Q: A phenylalanine in a loop sits in the binding site of this target, a bacterial BFN domain-containing protein. How does the 94-residue minibinder meet it?

Target: MNKVQVDILGLSVSPASNGAYALILKESDGVRRLPIVIGGPEAQAIANELEGIKAQRPMTHDLLRSVIEALGGHLREVVINNLKEGTFYASLVFEYTDQEIDSRPSDAIALAVRCGVPIFVSEEIMQEASFKPGDEELPDAAGEEAGEDGDEEEDELSMLKSSGETKEAEPQSASLTHRQRLEQELNQAINVEDYEKAARLRDELQRLTGE

Starting binder: SLGSPAVTKFMQMLAALIIFLLDEGEFTQEELENIFNSFREKLIKLGARERLKLGPAFDKDMQGYMQQYDDMRTALDARDYDRLMELAAKVANQ

Folding the sequences together gives this model.
Amino acid sequence: MNKVQVDILGLSVSPASNGAYALILKESDGVRRLPIVIGGPEAQAIANELEGIKAQRPMTHDLLRSVIEALGGHLREVVINNLKEGTFYASLVFEYTDQEIDSRPSDAIALAVRCGVPIFVSEEIMQEASFKPGDEELPDAAGEEAGEDGDEEEDELSMLKSSGETKEAEPQSASLTHRQRLEQELNQAINVEDYEKAARLRDELQRLTGE
Amino acid sequence: SLGSPAVTKFMQMLAALIIFLLDEGEFTQEELENIFNSFREKLIKLGARERLKLGPAFDKDMQGYMQQYDDMRTALDARDYDRLMELAAKVANQ
């Protein structure tokens, strides 16, 4: 199973969120970022460990680490490996056993930082849900991320000029402006489930309106 | 719009990343534009999958999601980061 290591880029502390926090993960050897929305207690648990803040009594994730160690377990890594209906799933992976334990990503990450073990995300999840802030850097190692991040984005972009450029498609009467015509075409594209055309028409509308 | 939990959560992921970057102040216009472009491509693919599952009734919801994206992108293109933050906060709290 292909997976990539990620680091914690940061944790959003937004007063506008209704108790929701964003955990921002970043490829260790790449540019892709994966934001995960997590609960406040788990966000605090992650933040405390990253900042070296220690409570006088063991908190839940400190206790979990202690129980694992007391029972002879050795956490090796955590992996975010599933996305169902917008919800991320993770697995705790232990040394010397084939058992994996299902976990919320927030709890898995809170444990991973306490145990000092790497965090991974499956390549499938990264391709589906990650965002790129720029062109992908070429890795120094035998990297497999170069050019593999996309699902053939160039193919979809090459179709951009197949719509809306013909003068014949634009009415010459004063009944519709060019912008209004593009809006109608956008609605039509959505209605016939041509979301690729809908995206191209929306891009054209943005250029025309300076949006 | 509450048409698809998967698409709503995906919109919230974009919003959360934008809020984080704007709060930290370590962003460039080009980086934000690239993030929006990457998100748009994935949003379209996700919307197509949800349309197959949910049927034609989803089309109005999908128009709503695209409008949320477009409003944020308009603010970004205008370099109006205060408005972008405001819009992203609304999306994140939906």

A: The structures and binding outcomes here are all predictions, with no measurements behind them. That residue, target Phe131, touches binder Phe10, Met13 and Leu17 on helix 1, and Ile35 and Phe39 on helix 2. The starting binder is the first running best.

Q: How should F39E be ranked against it?

A: Far below, as predicted. Binder Glu39 still touches target Phe131, as Phe39 did, but the binder sits differently. A charge is probably costly against that nonpolar ring.

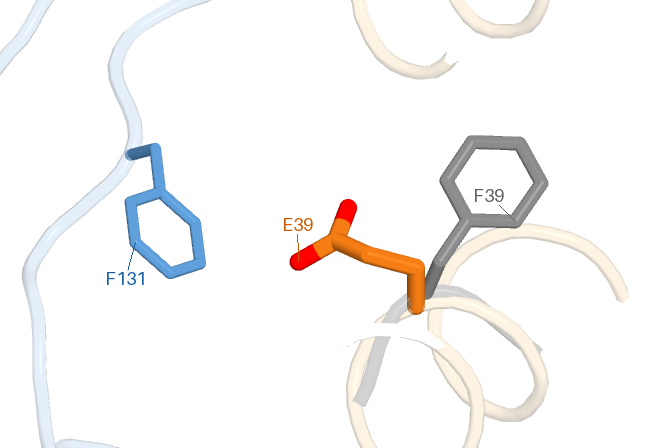
F39E beside target Phe131, with the old side chain gray, the new one orange and the target's residues blue. These views use one predicted model apiece and draw its polar contacts as dashes; the discussion ignores those that don't recur across predictions.

Q: Is F39V+K53L a gain, a loss or neutral?

A: A predicted loss. Binder Val39 keeps contact with target Phe131, while Leu53, also on helix 2, gives up the salt bridge from Lys53 to target Glu85. Either change could be responsible.

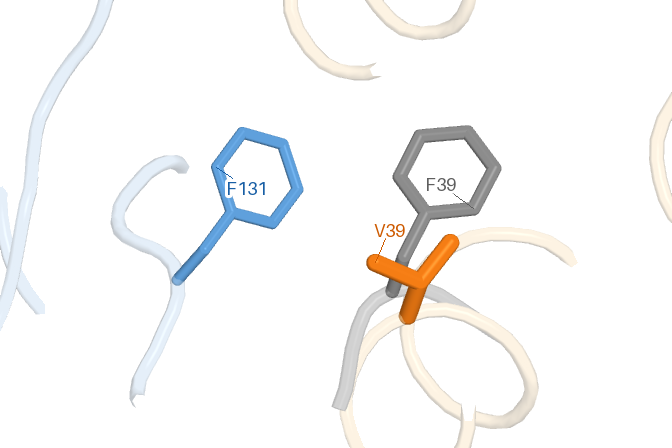
F39V beside target Phe131.

Q: Would L17R bind better or worse than the running best?

A: Far worse, by prediction. Binder Leu17 rests against target Ile24, Pro35 and Phe131, a hydrophobic patch that probably cannot accommodate a long, charged side chain. The variant cannot be placed reliably, so its contacts are unknown.

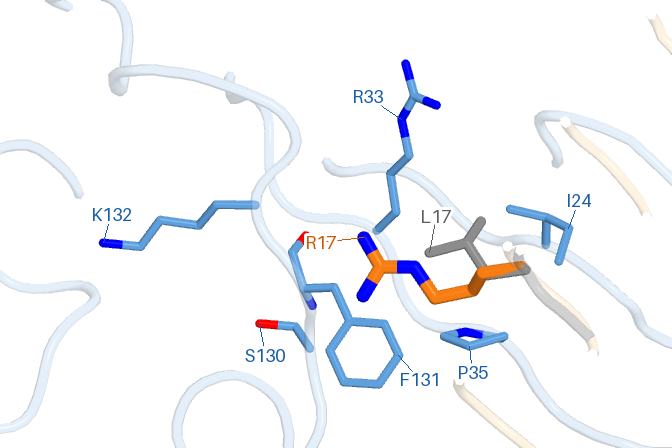
L17R laid onto the earlier pose, near target Ile24, Pro35 and Phe131.

Q: In your view, is F39R a gain or a loss?

A: Seemingly a large loss in predicted binding. The binder adopts another pose, in which Arg39 leaves target Phe131 for Glu137 and Leu138 and hydrogen-bonds to the target backbone at Leu138 and Pro139. Both charges fare badly here, suggesting that the position prefers a nonpolar residue.

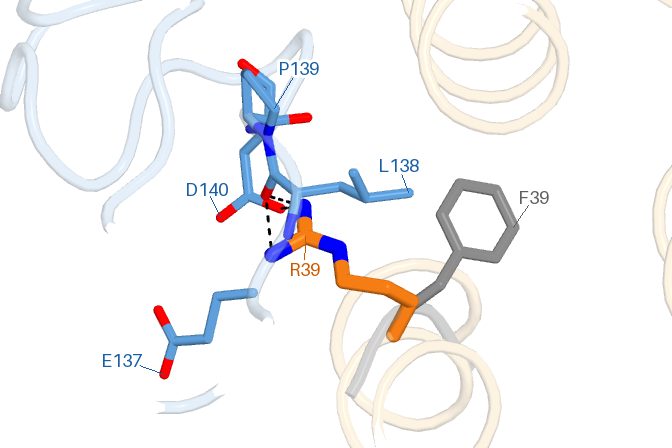
F39R with target Glu137, Leu138, Pro139 and Asp140.

Q: Where does S38M+R51E rank?

A: Below the running best in the predictions. On binder helix 2, Ser38 only grazes target residues 130 to 132, whereas Met38 leans on Phe131 in a different pose. Binder position 51 has no lasting target contact before or after. The added hydrophobic contact brings no net benefit, though the two changes cannot be judged separately.

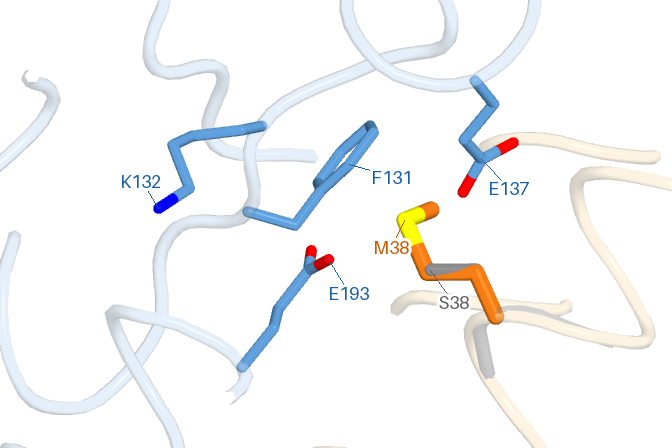
S38M with target Phe131, Lys132, Glu137 and Glu193.

Q: What label does E41Q get?

A: Neutral, as computed, so it is not kept. Neither side chain at this helix 2 position engages the target steadily. A shift brings binder Lys45 and Arg49 against target Tyr195, and binder Leu52 against target Ile190, without evident benefit.

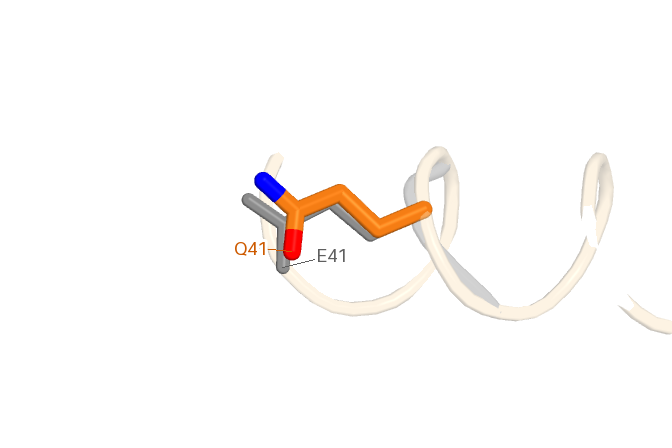
E41Q, with no target residue near enough to draw.

Q: Would R49W bind better or worse?

A: Worse, as modelled. Binder Arg49, on helix 2, forms a salt bridge with target Glu128, whereas Trp49 lies against target Ile190. The shifted binder picks up target Tyr195 and Arg202, but its Met13 loses target Phe131. The new contacts apparently do not repay those lost.

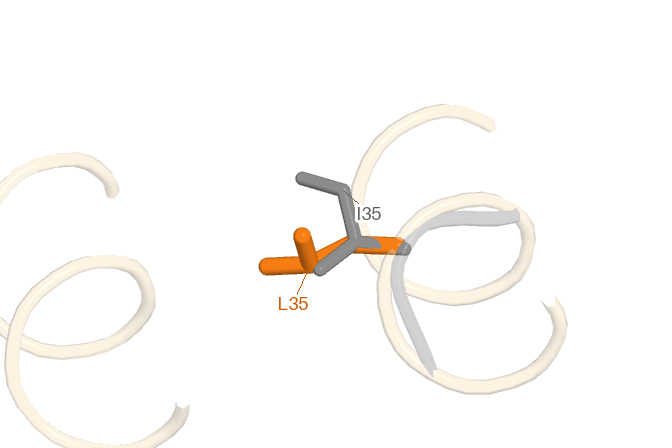
I35L, with no target residue near enough to draw.

Q: That skips the round just before R49W. Is I35L+R73W a gain or a loss against the same running best?

A: Seemingly a large loss in computed binding. Binder Ile35 nestles against target Phe131 and Pro133 and shares a backbone hydrogen bond with target Lys132. Leu35 holds none of these in the new pose, and position 73, on binder helix 3, has no steady contact either way. Isoleucine's branching may suit this loop, but the pair does not isolate it. Like R49W, it is left behind.

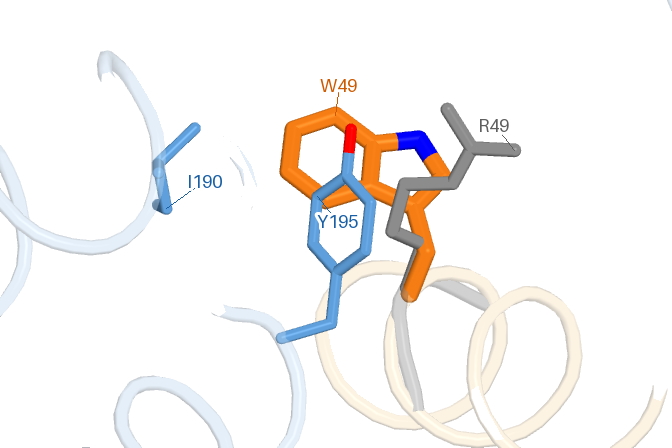
R49W with target Ile190 and Tyr195.

Q: How should T74A be ranked?

A: Level with the running best, by prediction, and it is not carried forward. This helix 3 position makes no stable target contact with either side chain. Binder Lys42 gains a hydrogen bond to the backbone of target Ser130 as the pose shifts, to no clear advantage.

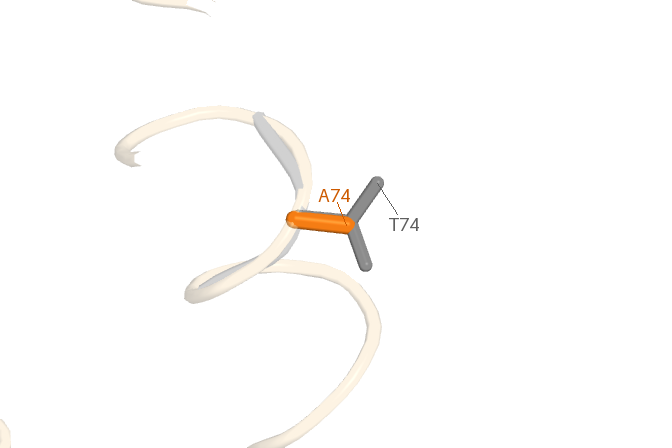
T74A, with no target residue close enough to show.

Q: Is K9R+T74E a gain, a loss or neutral?

A: A predicted loss. Binder Lys9, on helix 1, touches target Gly86 and hydrogen-bonds to target Thr87, but Arg9 retains only the Gly86 contact. Binder Asn34 also loses target Gly134, and Glu74 finds no steady partner. The lost contacts may matter, but neither change can be singled out.

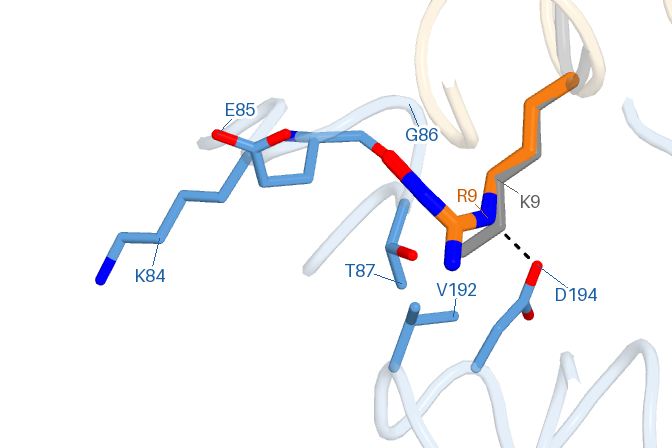
K9R near target Glu85, Gly86, Thr87 and Asp194.

Q: Would M13N bind better or worse?

A: Better, as predicted, and it becomes the running best. Binder Met13 touches target Pro35, Phe88, Ala129 and Phe131, while the smaller, polar Asn13 keeps only Pro35. In the shifted pose, binder Lys42 hydrogen-bonds to the backbone of target Ser130, and binder Asn93 to the side chain and backbone of target Ser17. The local contacts do not explain the gain, so the binder may be settling better overall.

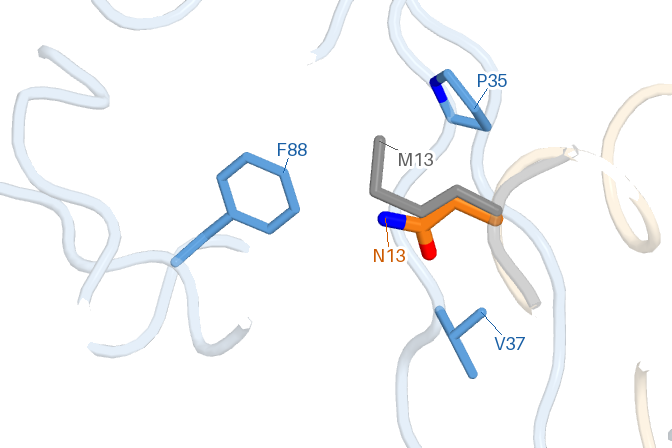
M13N with target Pro35, Val37 and Phe88.

Q: With Asn13 in place, do you see K9R alone as a gain or a loss?

A: Seemingly neither: the prediction is a wash, and Lys9 stays. Here binder Arg9 preserves the contacts with target Gly86 and Thr87 and adds a hydrogen bond to the backbone of target Glu85. Either positive side chain appears to serve. The earlier loss could reflect T74E or the different background.

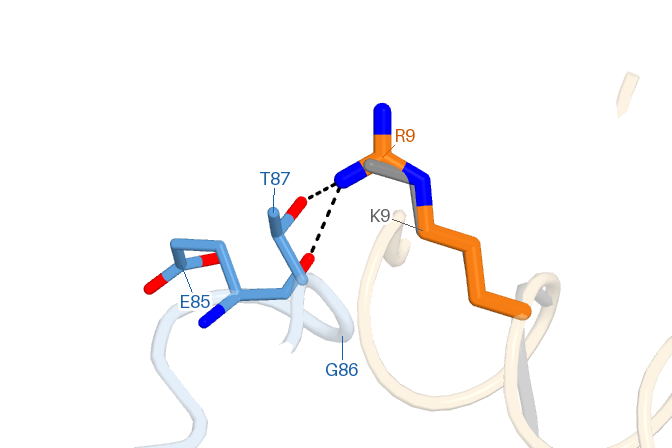
K9R with target Glu85, Gly86 and Thr87.

Q: Where does I35W+F39V rank?

A: Far below the running best in predicted binding. Binder Ile35 and Phe39 both meet target Phe131, with Ile35 also against Pro133, but the variant yields no dependable pose. Tryptophan may be too bulky beside the loop, although Val39 could contribute.

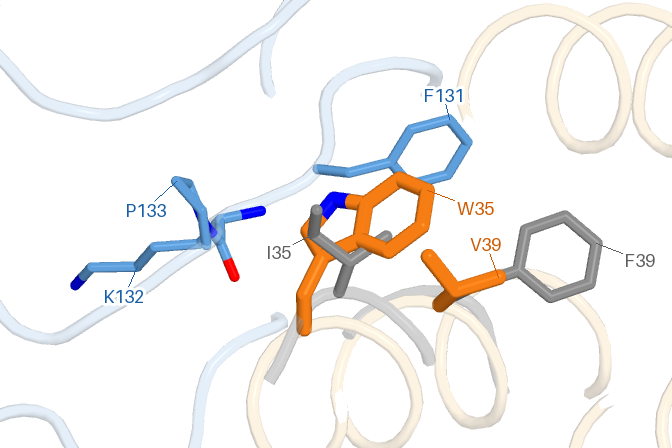
I35W+F39V laid onto the earlier pose, near target Phe131, Lys132 and Pro133.

Q: How would you label S38D?

A: A predicted gain, and it joins M13N in the running best. Where binder Ser38 only brushes the loop, Asp38 hydrogen-bonds to the backbone of target Lys132. A carboxylate is a good acceptor for a backbone NH, which plausibly helps secure the loop.

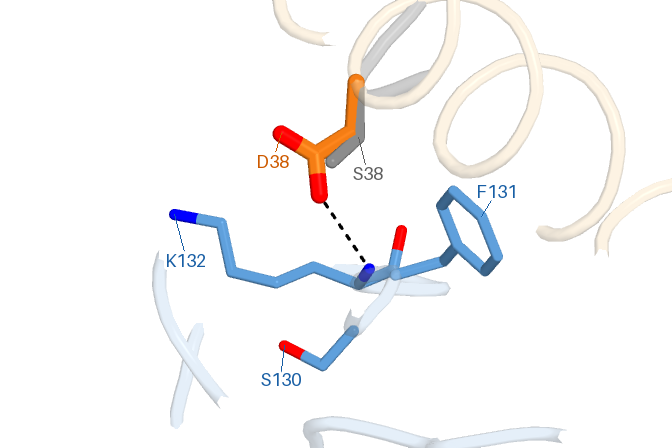
S38D with target Ser130, Phe131 and Lys132.

Q: Would L14F+F39A bind better or worse than that?

A: Better, as modelled, and both changes are kept. On binder helix 1, Leu14 scarcely reaches target Phe131, whereas Phe14 sits against it, and Ala39 still touches it from helix 2. Shrinking position 39 may make room for a ring arriving from the other helix, but neither change is seen alone.

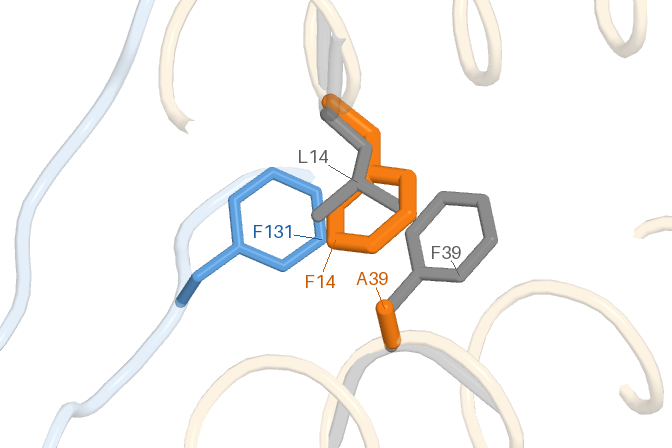
L14F+F39A around target Phe131.

Q: Which design is best overall?

A: The one carrying M13N+L14F+S38D+F39A. It is predicted to bind far better than the start, with a confidently modelled interface.

Its sequence: SLGSPAVTKFMQNFAALIIFLLDEGEFTQEELENIFNDAREKLIKLGARERLKLGPAFDKDMQGYMQQYDDMRTALDARDYDRLMELAAKVANQ

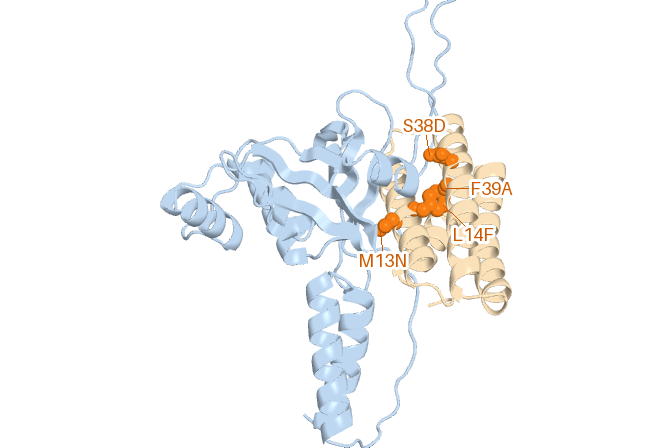
The final complex, with the target pale blue, the binder pale orange and the side chains of M13N+L14F+S38D+F39A as orange spheres.

Q: What does this target want from a binder?

A: The predictions favor a nonpolar enclosure for target Phe131, made of binder Phe10, Phe14, Leu17, Ile35 and Ala39, with the aromatic at 14 paired with the small residue at 39. Binder Leu17 and Phe20 extend that surface over target Ile24.

Around it they favor polar residues on the binder: asparagine over methionine at 13, Asn34 and Asp38 to hydrogen-bond to the target loop's backbone, and positive side chains at 9, 49 and 53, facing target Thr87, Glu128 and Glu85 respectively.

They disfavor arginine at binder position 17, either charge at 39 and tryptophan at 49. Replacing Ile35 or Lys53 also looks risky, though that evidence comes only from paired changes.